Variants of an antibody Fv against a DUF1871 domain-containing protein from Bacillales

Target sequence: MDTIEINHFAADLLERWDPFDQGPGAYETEIADVIAALHEAAHPSELAERIRLIYEHSYEFWIPHEVCMDISYKLIALKYGAGSPL

Starting Fv: VH: EVQLVQSGAEVKKPGASVKVSCKASGYTSPYSSIHWVRQAPGQGLEWIGGIQPRYGIAFYRRKFQGRVTMTADTSTSTVYMELSSLRSEDTAVYYCARAFGLNFEFDYWGQGTLVTVSS VL: DVQVTQSPSSLSASVGDRVTITCRSSESLANRKGISFFSWYLHKPGKAPQLLIYEVSNRASGVPDRFSGSGSGTDFTLTISSLQPEDFATYYCQQRRGSSVTFGQGTKVEIK

The site on this DUF1871 protein centres on two loops, Trp17 to Ala26 and Glu60 to Pro64, with neighbouring helices supplying Glu30, His57 to Tyr59, Glu66, Val67 and Asp70. It mixes aromatic and acidic side chains. Antibody residues are marked heavy or light, and all others belong to the target. Numbering is sequential along each chain. All structures and outcomes here come from computation rather than measurement.

1. Heavy Q52F replaces a CDR-H2 glutamine that has no steady target contact. According to the prediction, the swap makes the binder far better at holding the target, and this variant becomes the parent sequence, the best so far and the basis for comparison. The ring lies against Trp62 and Pro64, taking over the latter from heavy Ile57, and probably buries nonpolar surface that glutamine covers poorly.

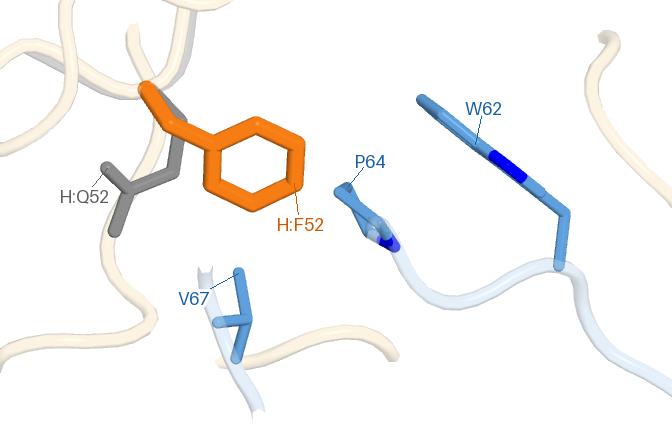
Heavy Q52F, with the old side chain gray, the new one orange, and target Trp62, Pro64 and Val67 blue. These views use one predicted model apiece and draw its polar contacts as dashes; the discussion ignores those that don't recur across predictions.

2. Light F37Y adds a hydroxyl to a CDR-L1 ring that touches Phe20 and Tyr59. Judged against the parent sequence, it diminishes predicted binding and is dropped. The tyrosine instead meets Phe61 and hydrogen-bonds to Gln22, which may not repay the lost packing.

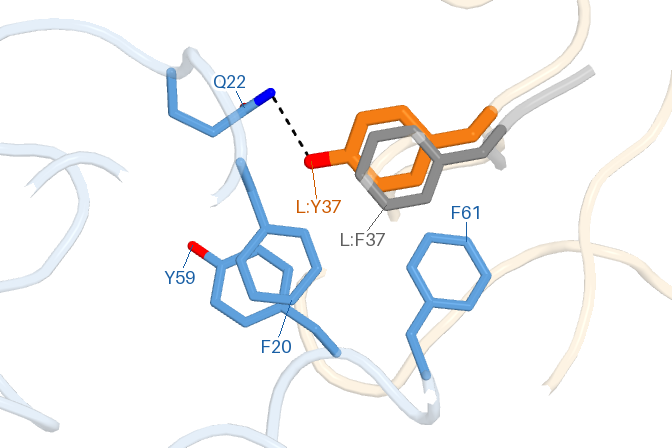
Light F37Y with target Phe20, Gln22, Tyr59 and Phe61.

3. Heavy Y55N removes a CDR-H2 tyrosine that rests on Glu66 and Val67 and hydrogen-bonds to Asp70. It is predicted to weaken binding greatly and is rejected. Asparagine bonds to the Pro19 backbone instead, and seems too small to cover the helix and reach Asp70.

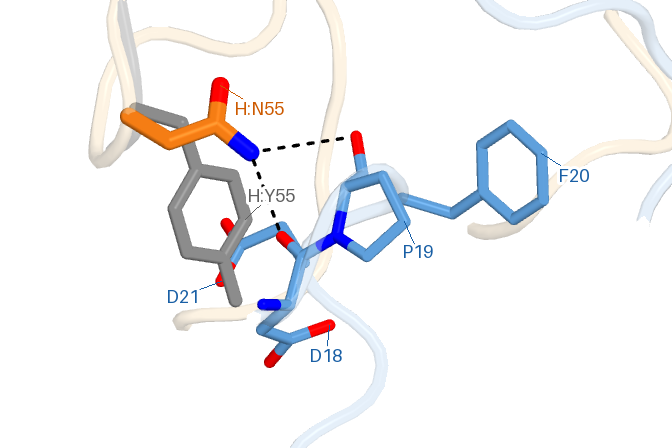
Heavy Y55N, with the old binder laid onto the new pose, beside target Asp18, Pro19, Phe20 and Asp21.

4. Heavy N103Y enlarges a CDR-H3 residue that only grazes Phe20. After the swap, the modelled binder holds on more loosely, so asparagine stays. The tyrosine packs against Phe20 and Asp21 and hydrogen-bonds to the latter, gains that leave the decline unexplained.

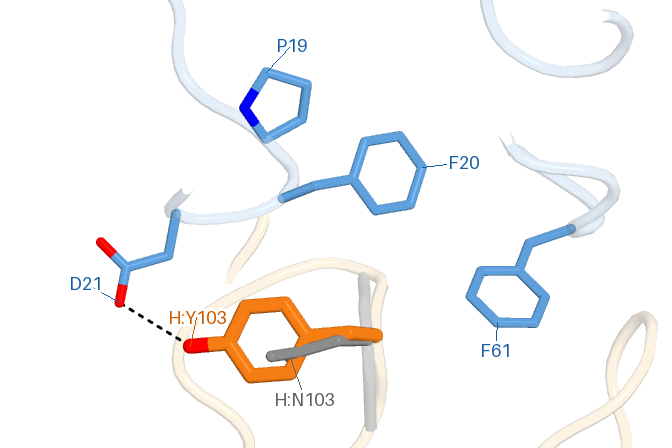
Heavy N103Y with target Pro19, Phe20, Asp21 and Phe61.

5. Light R32L replaces a CDR-L1 arginine that lies along His57, Ser58 and Glu60, bonding to the His57 backbone and forming a salt bridge with Glu60. The prediction makes this binder worse at holding the target, and the swap is discarded. Leucine keeps its own backbone bonds to Ser58 and Glu60, but loses the His57 bond and the side-chain contact with Glu60. Light Lys33 also loses its backbone bond to Ser58. These polar losses are the likely cost.

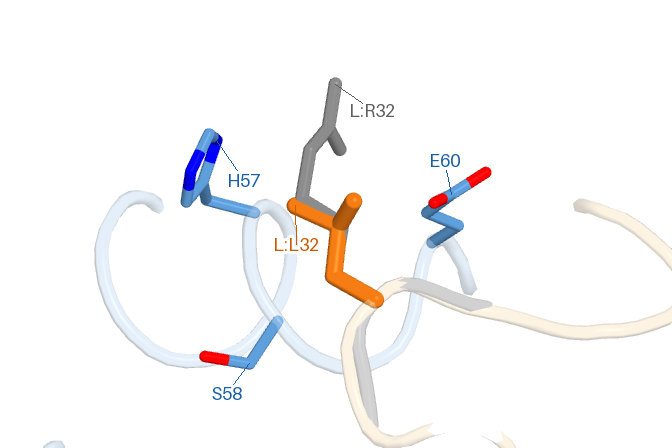
Light R32L with target His57, Ser58 and Glu60.

6. Light S99T adds a methyl group to a CDR-L3 serine resting on Trp62. Relative to the parent sequence, it confers no clear change in computed binding and is not kept. Threonine makes the same contact, so the methyl apparently adds little.

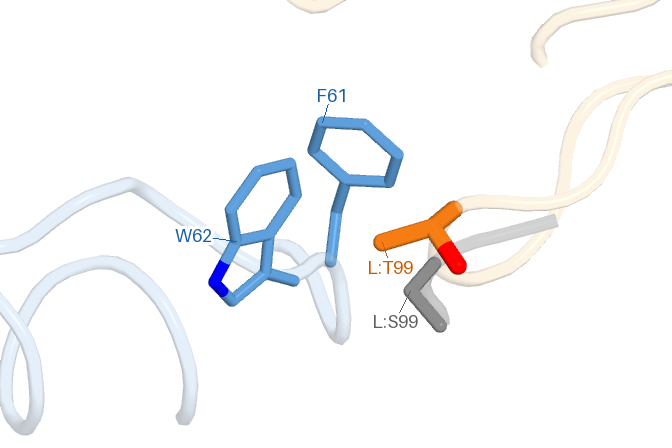
Light S99T with target Phe61 and Trp62.

7. Heavy F52W + light R97Q + light S99D alters the ring on Trp62 and Pro64, a CDR-L3 arginine paired with Glu60, and the serine on Trp62. The set is predicted to weaken binding greatly and is rejected. Tryptophan keeps the ring's partners, but the salt bridge disappears and aspartate scarcely reaches Trp62. A more negative loop plausibly suits this acidic site poorly, although no single swap can be blamed.

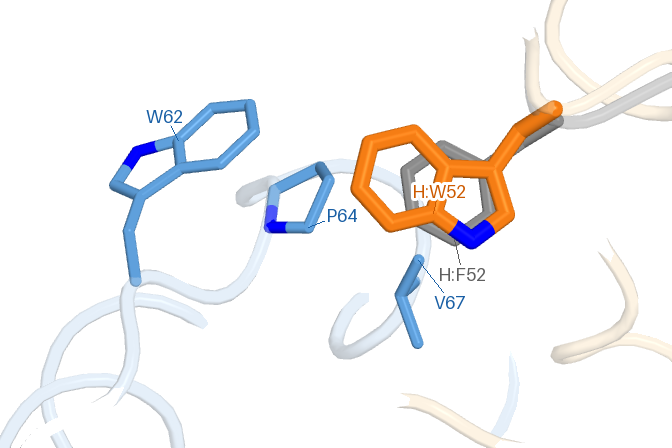
Heavy F52W with target Trp62, Pro64 and Val67.

8. Heavy G101S gives a side chain to a CDR-H3 glycine that just brushes Pro19. The binder is then expected to hold on more tightly, and the swap enters the parent sequence. Serine settles against Phe20, perhaps filling a small gap or steadying the loop.

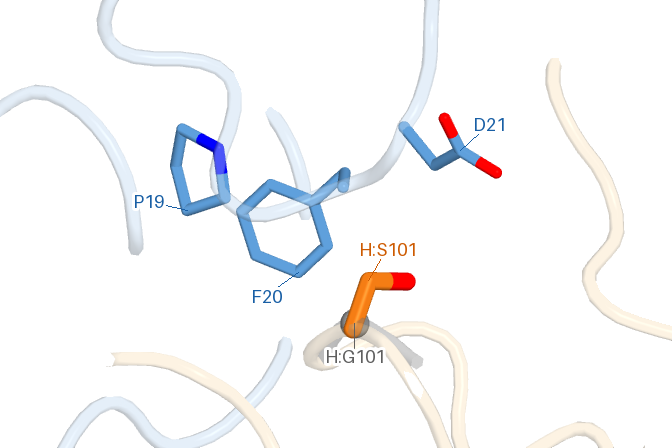
Heavy G101S with target Pro19, Phe20 and Asp21.

9. Heavy Y31F + heavy E105R + light R96A spans three loops. The CDR-H1 tyrosine covers Trp17, Asp18, Pro19 and Val67 and bonds to the Asp18 backbone, the CDR-H3 glutamate has no stable partner, and the CDR-L3 arginine leans on Phe61. By prediction, the set makes the binder better at holding the target, and all three swaps are carried forward. Heavy Phe31 keeps the packing without the hydrogen bond, and heavy Arg105 forms a salt bridge with Asp21. Light Ala96 hardly reaches Phe61, but light Ser99 now meets that ring and light Gly98 bonds to the Glu60 backbone. Better charge matching and a closer CDR-L3 fit may both contribute, but this round cannot separate them.

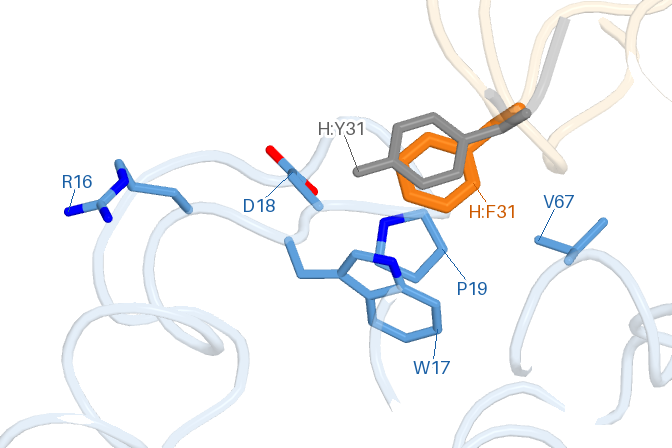
Heavy Y31F with target Arg16, Trp17, Asp18, Pro19 and Val67.

10. Light R32Q removes the charge from the residue spanning His57, Ser58 and Glu60. Judged against the parent sequence, predicted binding is about the same, and arginine stays. Glutamine loses His57 but packs against Glu60 and hydrogen-bonds to it. Together with the leucine result, obtained on an earlier parent, this suggests that a polar contact with Glu60 matters more than charge.

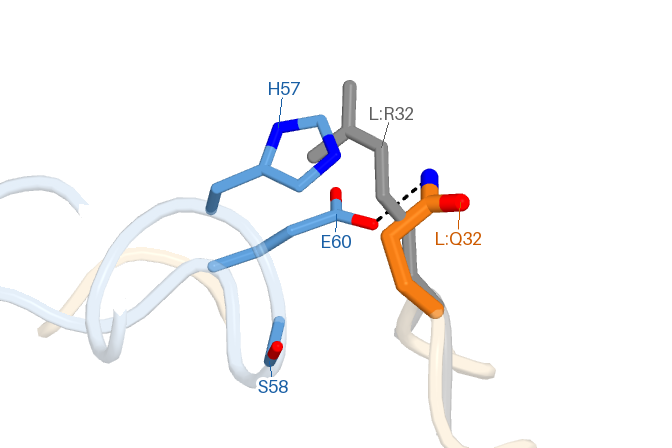
Light R32Q with target His57, Ser58 and Glu60.

11. Heavy R105H replaces the arginine paired with Asp21. It is predicted to leave binding essentially unchanged and is not adopted. Histidine makes no lasting contact, so the salt bridge appears dispensable. Any benefit at this position in round 9 may come from removing glutamate near Asp21.

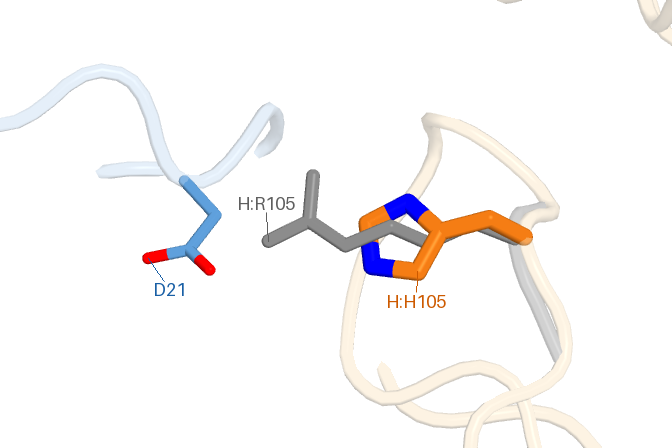
Heavy R105H with target Asp21.

12. Heavy F100L exchanges a CDR-H3 ring that now only skims Asp21. Afterwards, the modelled binder holds on about as tightly, and phenylalanine remains. Leucine has no steady partner, suggesting that the ring's marginal contact is worth little.

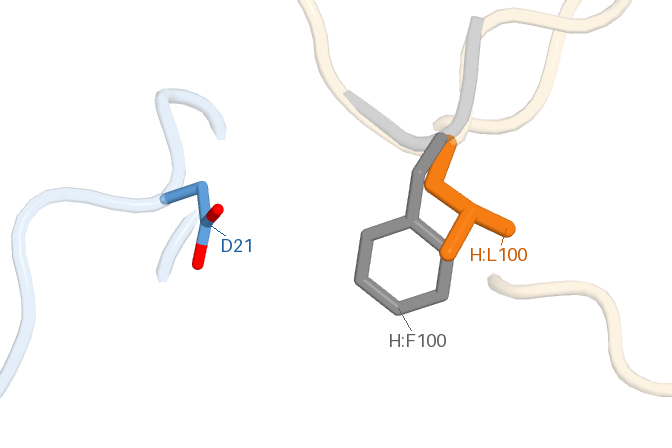
Heavy F100L with target Asp21.

13. Light A30E puts an acid at a CDR-L1 position in faint contact with Glu60. According to the prediction, the binder is no better or worse, and alanine is retained. Light Lys33 regains a bond to the Ala26 backbone lost in round 9. The glutamate stays peripheral, probably too exposed for repulsion to matter.

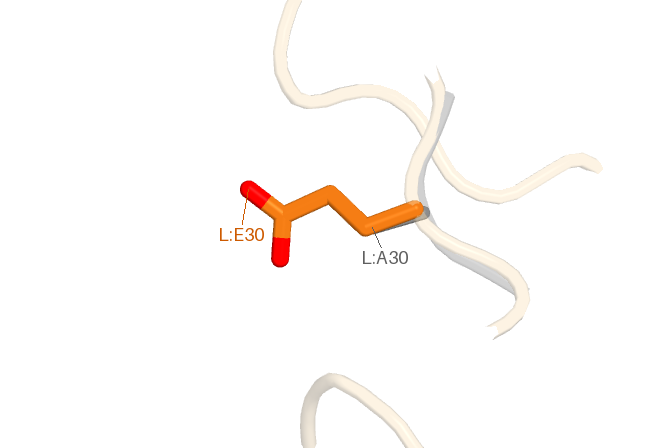
Light A30E, with no target residue close enough to be drawn.

14. Light I35V shortens a CDR-L1 side chain resting on Gln22. Against the parent sequence, it confers no evident change in computed binding and is set aside. Valine still reaches Gln22, which likely explains the tolerance.

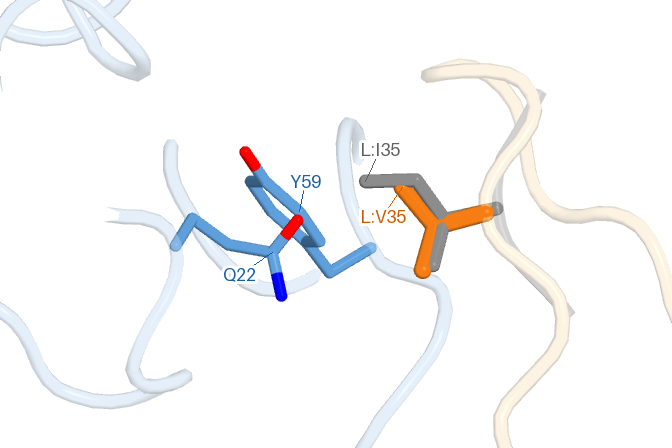
Light I35V with target Gln22 and Tyr59.

15. Light A30E + light I35V + light S99K combines the swaps beside Glu60 and Gln22 with replacement of a serine that touches Phe61 and Trp62 and bonds to the Trp62 backbone. Binding is predicted to stay about level, and none is kept. The first two positions keep their contacts, while lysine retains only the Trp62 packing. New contacts, including light Ala96 on Phe61, may compensate.

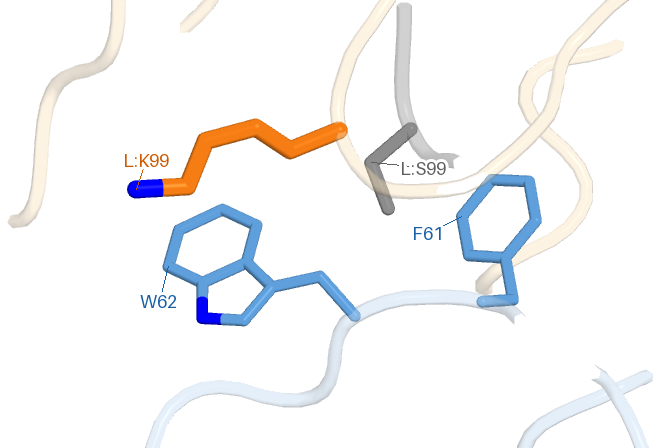
Light S99K, from the combined swaps, with target Phe61 and Trp62.

16. Light S99K alone replaces that same serine on Phe61 and Trp62. The binder is expected to hold on about as tightly as the parent sequence, which stands. Lysine again touches only Trp62, while light Ala96 meets Phe61 and light Gly98 bonds to the Trp62 backbone. The loop seems able to redistribute its contacts.

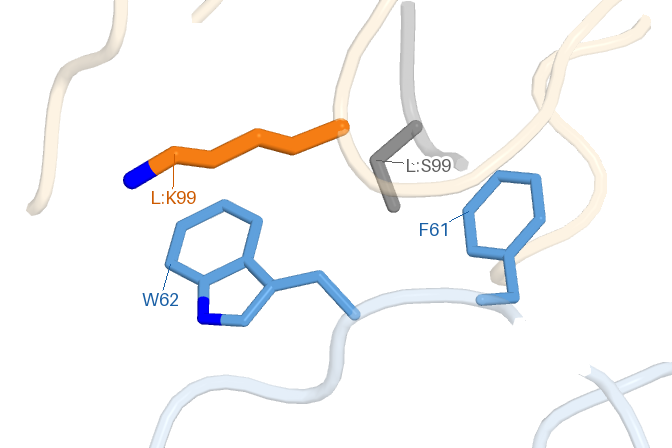
Light S99K with target Phe61 and Trp62.

17. Heavy L102K puts a charge in place of a CDR-H3 leucine nestled among Pro19, Phe20, Phe61 and Ile63. In the prediction, it makes the binder worse at holding the target, and it is dropped. Lysine keeps the backbone bond to Pro19 and adds a bond to the Trp62 backbone, but both it and light Ser99 lose Phe61. Placing a charge in this nonpolar pocket is probably costly.

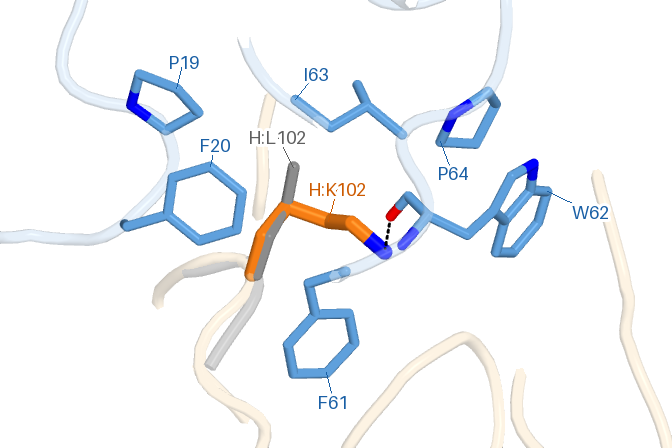
Heavy L102K with target Pro19, Phe20, Phe61, Trp62, Ile63 and Pro64.

The best variant overall is that of round 9, carrying heavy Y31F + Q52F + G101S + E105R and light R96A. Its interface is modelled with confidence, and its predicted binding is far better than that of the starting Fv.

Final Fv: VH: EVQLVQSGAEVKKPGASVKVSCKASGYTSPFSSIHWVRQAPGQGLEWIGGIFPRYGIAFYRRKFQGRVTMTADTSTSTVYMELSSLRSEDTAVYYCARAFSLNFRFDYWGQGTLVTVSS VL: DVQVTQSPSSLSASVGDRVTITCRSSESLANRKGISFFSWYLHKPGKAPQLLIYEVSNRASGVPDRFSGSGSGTDFTLTISSLQPEDFATYYCQQARGSSVTFGQGTKVEIK

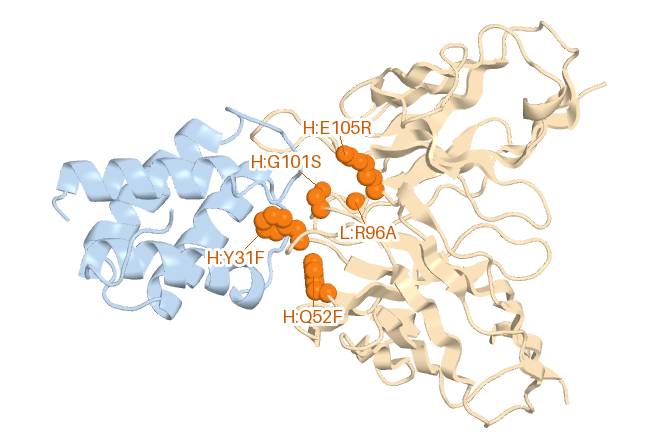
The final complex, with the target pale blue, the binder pale orange and side chains that differ from the start as orange spheres.

The predictions favor a binder that covers the nonpolar faces of both target loops. This means phenylalanine at heavy 52 over Trp62 and Pro64, leucine at heavy 102 between Phe20 and Phe61, and serine rather than glycine at heavy 101. A ring at heavy 31 covers Trp17 and Pro19 in the models. Around this core, the predictions favor tyrosine at heavy 55 reaching Asp70, phenylalanine rather than tyrosine at light 37, and arginine or glutamine at light 32 to engage Glu60.

Heavy 100 and 105 and light 30, 35 and 99 tolerate the single swaps tried. The predictions argue against lysine in the heavy 102 pocket, asparagine at heavy 55, leucine at light 32, tyrosine at heavy 103, and a more negative CDR-L3 combined with tryptophan at heavy 52. A new hydrogen bond is not enough to improve predicted binding here, particularly when established packing is lost.